# Changing a minibinder's side chains against an Acidianus RNA polymerase chain

The surface this binder covers is a patch of strands and loops, mostly nonpolar in the middle and more polar toward its edges. It belongs to a DNA-directed RNA polymerase chain from the archaeon Acidianus, possibly one domain of it. The binder is a 78-residue helical minibinder. The structures and the binding outcomes given here all come from models; none of them has been measured.

Target sequence: MEISVDTKRKSLEFCFQGSDMHIFIEGDEIRIAEAITYEVAIGEQFAKLQLAIKGGKVYLVTPFGRNEVSNPENLIQGVKQILDGIKESHKELYEEMNKILG

Starting binder: GLSLLERVYIMAKDKKFTPKQLLEIVKKADPKTVKSEKKVLHQAMVEMLNNRPMTKEDFKDLSEAVKIAYEKYKKANQ

On the target, Leu49, Leu60, Pro63, Phe64 and Val69 supply nonpolar surface, while Gln17, Ser19, Thr62, Asn67 and Ser70 offer hydrogen-bonding groups. The binder meets them with helices 4 and 5. From helix 4, His42 reaches Thr62 and Asn67, Leu49 lies against the target's Leu60 and Val69, and Asn50 bonds to Ser70. From helix 5, Val66 sits over Lys48, Leu49, Thr62 and Pro63, while Tyr70 covers Ala47, Pro63 and Phe64. Each trial below is compared with the reference, the best design so far.

## Trial 1: Lys38Pro

Lys38Pro, on helix 4 of the binder, is predicted to bind better than the starting design, and it becomes the reference. Lys38 rests against the target's Phe64, and Pro38 does the same. Nearby, the binder's Tyr70 trades contact with Ala47 for contact with Lys48. Proline is nonpolar and rigid where lysine is charged and flexible, which may suit an aromatic neighbor, though the contact lists alone do not prove it.

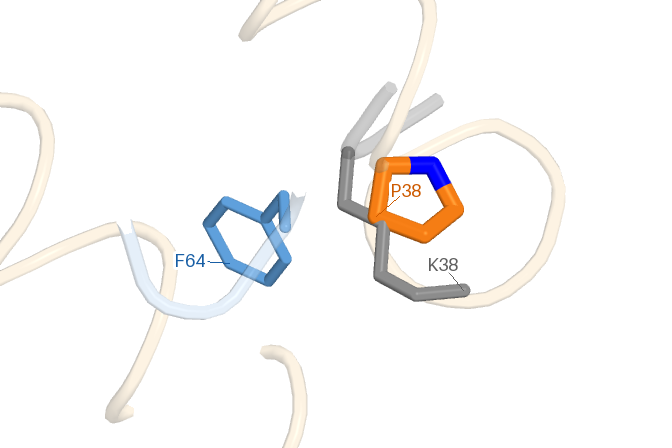
Close-up of Lys38Pro beside the target's Phe64, with the old side chain in gray, the new one in orange and the target in blue. Each close-up shows one of several predicted models, with close polar atoms joined by dashes; the text follows the consensus of the predictions, so the two can differ.

## Trial 2: Met45Lys/Phe59Ile/Leu62Pro/Val66Glu

This set of four mutations is predicted to bind far worse, so the reference stays. In the reference, Val66 packs against Lys48, Leu49 and Thr62, Met45 and Leu62 make only slight contacts, and Phe59 has no lasting one. The model finds no dependable placement for the variant, so there are no new contacts to read. Putting charge at 45 and 66, near nonpolar target surface, is a plausible problem, but the four changes cannot be told apart here.

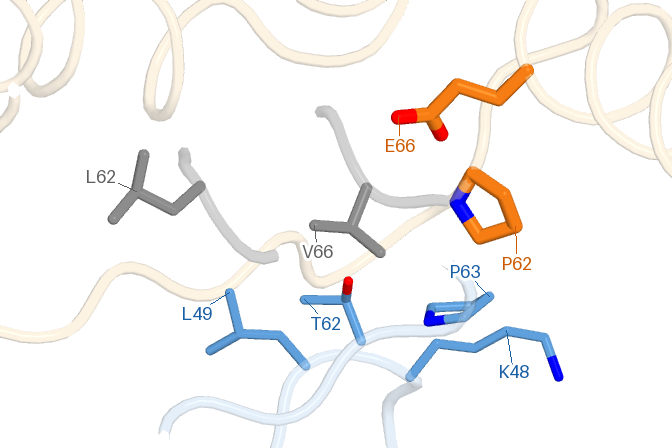
Close-up of Val66Glu and Leu62Pro, with the variant laid onto the earlier design's pose, near target residues Lys48, Leu49, Thr62 and Pro63.

## Trial 3: Thr33Ile/Met45Phe/Leu49Val/Asp61Tyr

Together these mutations are predicted to bind better, and all four are carried into the new reference. Positions 33 and 61 have no steady target contact before or after. Phe45 still only grazes Leu60 and Thr62, and Val49 keeps Leu60 but gives up Val69. Elsewhere, the binder's Leu62 and Ser63 now pack on the target's Leu49, while His42 loses some packing but keeps its hydrogen bonds. The new helix 5 contacts may help, but no single mutation can claim the gain.

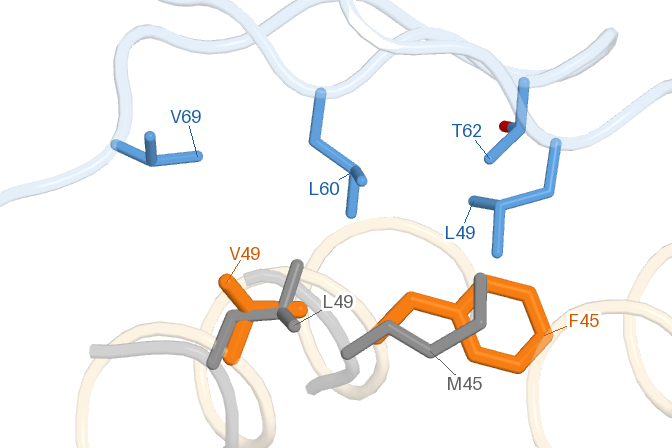
Close-up of Leu49Val and Met45Phe near target residues Leu49, Leu60, Thr62 and Val69.

## Trial 4: Lys35Ala

Lys35Ala is predicted to bind about as well as the reference, which stays in place. The residue is on helix 3 and has no steady target contact as either lysine or alanine. The only listed difference is that Lys56 now also packs on the target's Phe16. With position 35 away from the interface, losing its charge and length probably matters little.

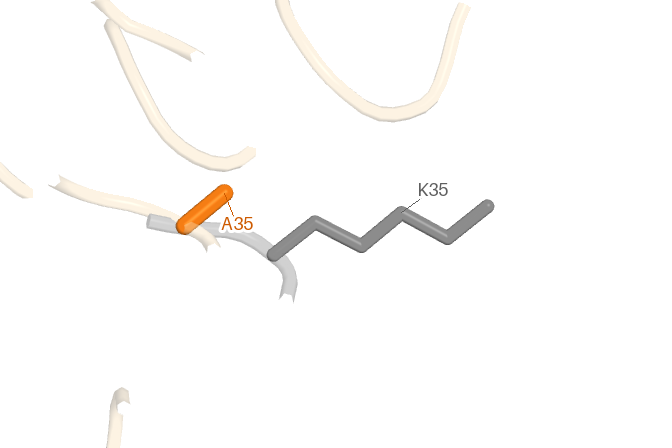
Close-up of Lys35Ala, with no target residue near enough to be drawn.

## Trial 5: Val66Glu

Val66Glu, made alone, is predicted to bind far worse, and the reference is kept. Val66 normally packs on Lys48, Leu49 and Thr62 from helix 5; with glutamate there, the model settles on no reliable pose. A likely reason is that a charged side chain replaces a nonpolar one facing Leu49, and the nearby positive charge of Lys48 does not make up for it. This one mutation is enough to cause a collapse like that of trial 2, although the other three mutations there remain unjudged.

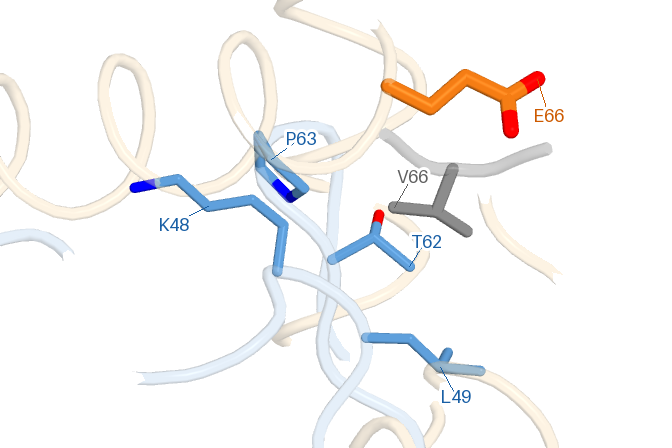
Close-up of Val66Glu, with the variant laid onto the earlier design's pose, near target residues Lys48, Leu49, Thr62 and Pro63.

## Trial 6: Phe45Ile/Ser63Met

The pair is predicted to bind far worse, leaving the reference unchanged. Yet it adds contacts: Ile45 packs on Leu60 where Phe45 only grazed it, and Met63 reaches Met21 and Glu34 as well as the Leu49 that Ser63 already touched. His42 regains Leu60, and Val49 picks up Asn74 and Leu75, while the binder's Leu62 loses the target's Leu49. The contact lists do not explain so large a drop. The longer side chain at 63 may crowd its surroundings, but the two mutations are not separated.

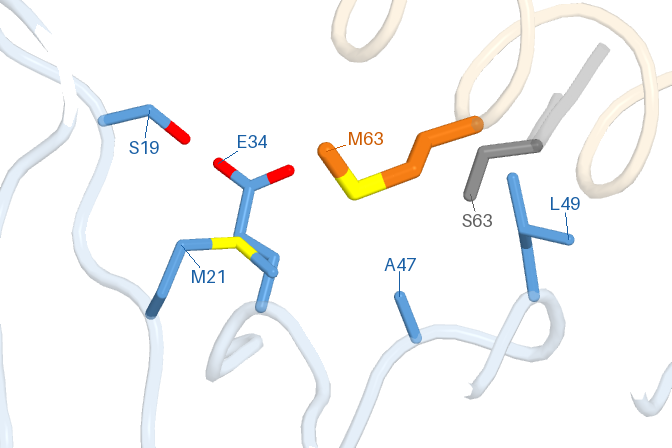
Close-up of Ser63Met near target residues Ser19, Met21, Glu34, Ala47 and Leu49.

## Trial 7: Arg52Lys

Arg52Lys is predicted to bind about equally well, and the reference does not change. Position 52 lies in a loop of the binder with no steady target contact, before or after. Lys56 does lose its hydrogen bond to the backbone of Gln17, apparently at little cost. The swap keeps the positive charge and sits off the interface, so a neutral result is unsurprising.

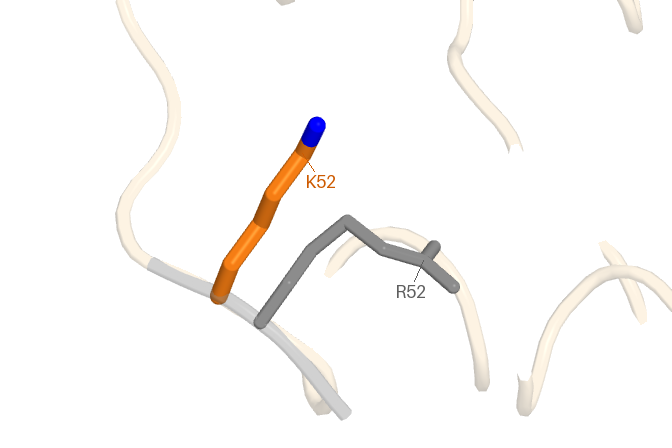
Close-up of Arg52Lys, with no target residue near enough to be drawn.

## Trial 8: Val66Tyr

Val66Tyr is predicted to bind far worse, so Val66 remains in the reference. Tyrosine packs on the same three target residues as valine: Lys48, Leu49 and Thr62. What changes is the surroundings. The binder's Leu62 and Ser63 both come off the target's Leu49, and Lys56 loses its bond to Gln17, while Asn50, Met54 and Lys56 gain contacts with Asn71, Leu75 and Phe16 respectively. Tyrosine is much larger than valine, and probably pushes its neighbors out of place.

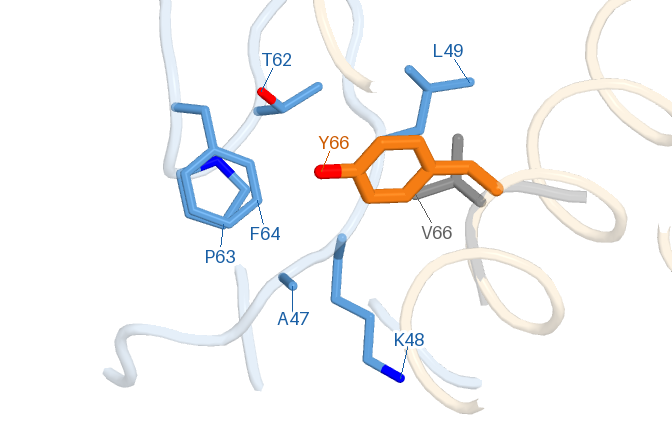
Close-up of Val66Tyr, with the old binder laid onto the new pose, near target residues Ala47, Lys48, Leu49, Thr62, Pro63 and Phe64.

## Trial 9: His42Ile/Val66Ser

This double mutant is predicted to bind far worse, and the reference holds. In the reference, His42 hydrogen-bonds to Thr62, Asn67 and the backbone of Arg66, and packs on Thr62, Phe64 and Gly65. Val66 supplies its usual nonpolar contact. The variant has no trustworthy pose. Isoleucine's side chain cannot hydrogen-bond, and serine is smaller and more polar than valine, so either change could hurt; the trial does not say which does.

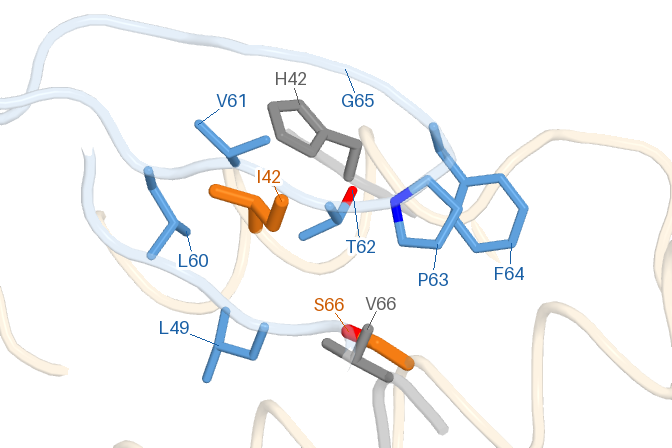
Close-up of His42Ile and Val66Ser, with the variant laid onto the earlier design's pose, near target residues Leu49, Leu60, Val61, Thr62, Pro63, Phe64 and Gly65.

## Trial 10: Tyr70Ala

Tyr70Ala is predicted to bind worse, though not drastically, and is not kept. On helix 5, Tyr70 packs on Lys48, Pro63 and Phe64. Ala70 makes only faint contact with Ala47, Pro63 and Phe64, while His42 adds some packing on Arg66. The simplest reading is that the small methyl group cannot replace the broad aromatic surface of tyrosine.

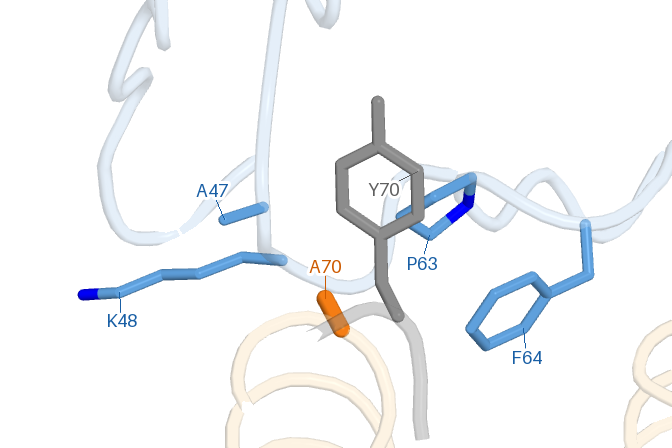
Close-up of Tyr70Ala near target residues Ala47, Lys48, Pro63 and Phe64.

## Trial 11: Ser63Phe

Ser63Phe is predicted to bind far worse, and Ser63 stays. Phe63 keeps the contact with Leu49 and adds Glu34, but the whole binder shifts on the target. Val49 leaves Leu60 for Asn74 and Leu75, Phe59 comes away from Leu49, and Lys56 loses its hydrogen bond to Gln17. Phenylalanine is far bulkier than serine, and probably does not fit here without moving the helices.

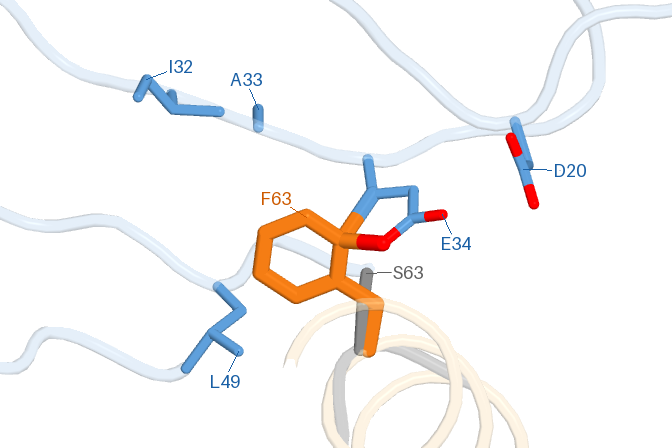
Close-up of Ser63Phe, with the old binder laid onto the new pose, near target residues Asp20, Ile32, Ala33, Glu34 and Leu49.

## Trial 12: His42Ser/Gln43Ile/Phe45Thr/Ser63Lys

This group is predicted to bind far worse, and none of it is carried forward. It replaces His42 with its hydrogen bonds, Gln43 with its hydrogen bond to Asn67, the lightly touching Phe45, and Ser63 against Leu49. No firm pose comes out of the model. Losing polar partners on helix 4 and adding a long charged side chain at 63 are both reasonable suspects, but they cannot be weighed separately.

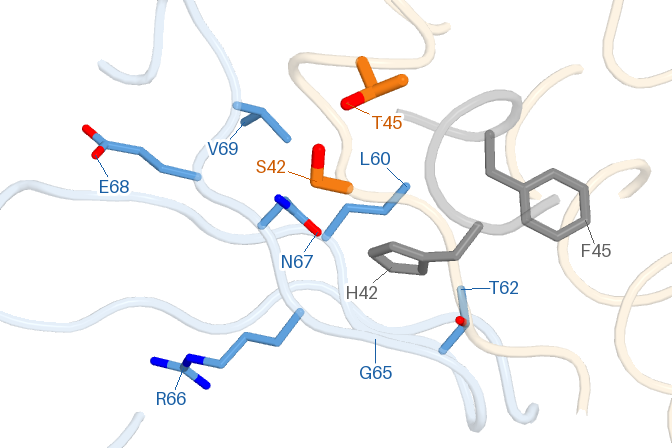
Close-up of His42Ser and Phe45Thr, with the variant laid onto the earlier design's pose, near target residues Leu60, Thr62, Gly65, Arg66, Asn67, Glu68 and Val69.

## Trial 13: Gln43Asn/Phe45Met/Asn50Glu/Leu62Tyr

The four mutations together are predicted to bind worse, so the reference stands. Asn43 only brushes Asn67, where Gln43 hydrogen-bonds to it. Glu50 keeps the bond to the backbone of Ser70 but loses the one to its side chain. Tyr62 touches Leu49 more weakly than Leu62 does, and Met45 remains a marginal contact. Weaker polar pairing is a plausible cause, shared among mutations that this trial cannot rank.

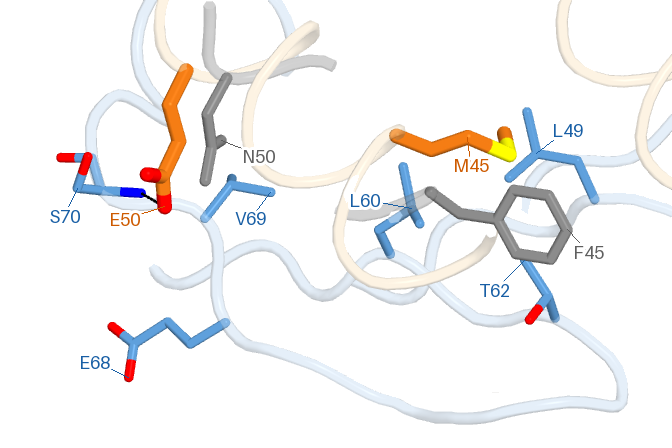
Close-up of Asn50Glu and Phe45Met near target residues Leu49, Leu60, Thr62, Glu68, Val69 and Ser70.

## Trial 14: Pro38Val

Pro38Val is predicted to bind worse, and Pro38 is retained. Valine packs on Phe64 just as proline does, and no other contact changes. Since both residues are nonpolar, that property alone cannot account for proline's advantage. Its rigidity may, but the contacts are silent on this.

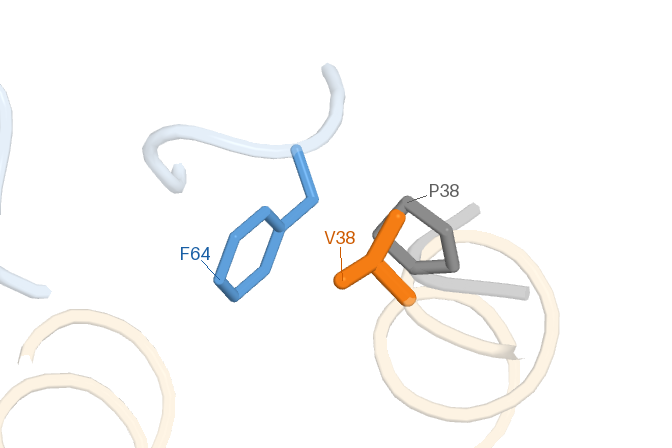
Close-up of Pro38Val beside the target's Phe64.

## Trial 15: Val34Thr/His42Arg/Val66Ile/Tyr70Trp

This combination is predicted to bind far worse, and the reference is unchanged. Val34 has no steady target contact, but the other three positions all carry interface contacts. The model gives no dependable pose. Arg42 would bring positive charge close to the target's Arg66, a possible source of repulsion, while isoleucine and tryptophan are larger than the residues they replace. The share of each stays unknown.

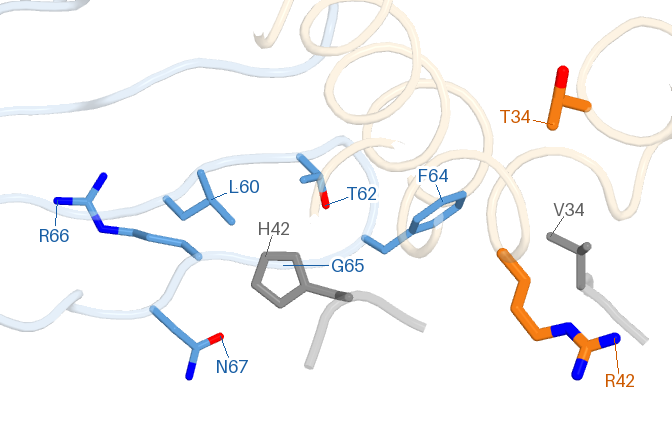
Close-up of His42Arg and Val34Thr, with the variant laid onto the earlier design's pose, near target residues Leu60, Thr62, Phe64, Gly65, Arg66 and Asn67.

## Trial 16: Phe59Trp/Lys60His/Val66Tyr/Tyr70Leu

These four helix 5 mutations are predicted to bind far worse, and the reference is kept. They alter Phe59 against Leu49, Lys60 with its hydrogen bond to Ser19, and the contacts of Val66 and Tyr70. No reliable pose results. Val66Tyr already scores far worse by itself in trial 8, so its bulk is likely part of the trouble; what the others add is unclear.

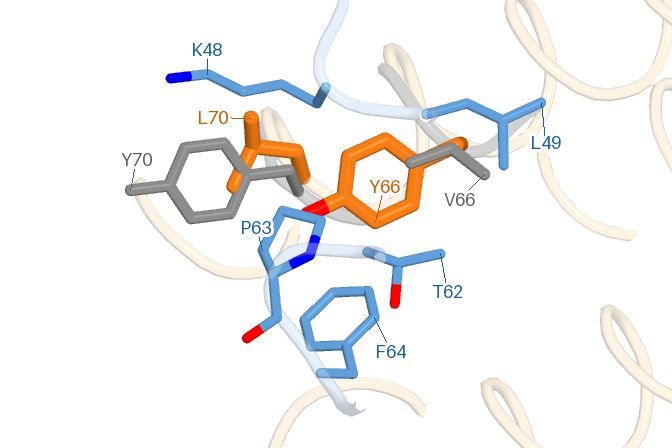
Close-up of Val66Tyr and Tyr70Leu, with the variant laid onto the earlier design's pose, near target residues Lys48, Leu49, Thr62, Pro63 and Phe64.

## Trial 17: Lys16Asp/Glu47Ala

The pair is predicted to bind better, and both mutations enter the reference. Lys16 is in a loop and Glu47 on helix 4, and neither position has a steady target contact before or after. The contacts therefore do not explain the gain. An effect on the binder's own charge balance or folding is possible, but untested, and the two mutations are not separated.

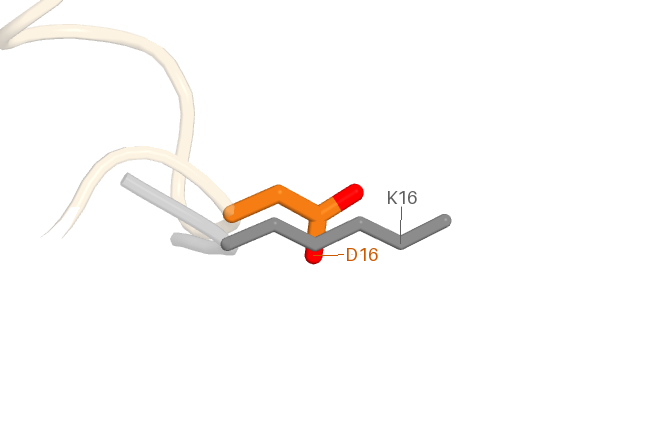
Close-up of Lys16Asp, with no target residue near enough to be drawn.

## The final design

The design from trial 17 is the overall best, and is predicted to bind far better than the start. It carries Lys16Asp, Thr33Ile, Lys38Pro, Met45Phe, Glu47Ala, Leu49Val and Asp61Tyr.

Final binder: GLSLLERVYIMAKDKDFTPKQLLEIVKKADPKIVKSEPKVLHQAFVAMVNNRPMTKEDFKYLSEAVKIAYEKYKKANQ

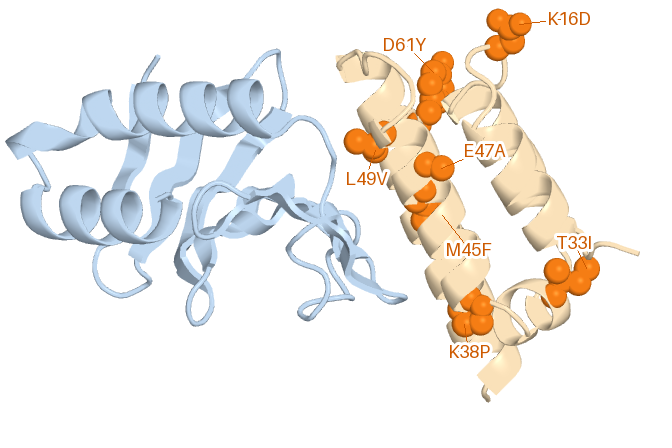
The whole final complex, with the target in pale blue, the binder in pale orange and the side chains that differ from the start as orange spheres.

## What this target wants from a binder

The predictions favor a compact, nonpolar residue at binder position 66, over Lys48, Leu49 and Thr62. Valine is the choice that holds up: glutamate and tyrosine each fail alone, and serine and isoleucine appear only in failing combinations. Position 63, against Leu49, favors small serine. Phenylalanine fails alone, and methionine and lysine fail in company.

Position 70 favors an aromatic tyrosine over Pro63 and Phe64. Alanine is worse alone; leucine and tryptophan are untested by themselves. At 38, proline beats both lysine and valine beside Phe64, for reasons the contacts leave open.

The polar edge favors side chains that can hydrogen-bond: His42 to Thr62, Asn67 and the Arg66 backbone, and Asn50 to Ser70. Every replacement at these two positions comes with other mutations, so this advice is less certain. Val46, Ala69 and Tyr73 also touch the target but are never varied.

Avoid charge or bulk at 66 and bulk at 63, even when extra contacts appear. Away from the interface, positions 35 and 52 tolerate change, and the gain from altering 16 and 47 together suggests that residues out of the target's reach still deserve attention.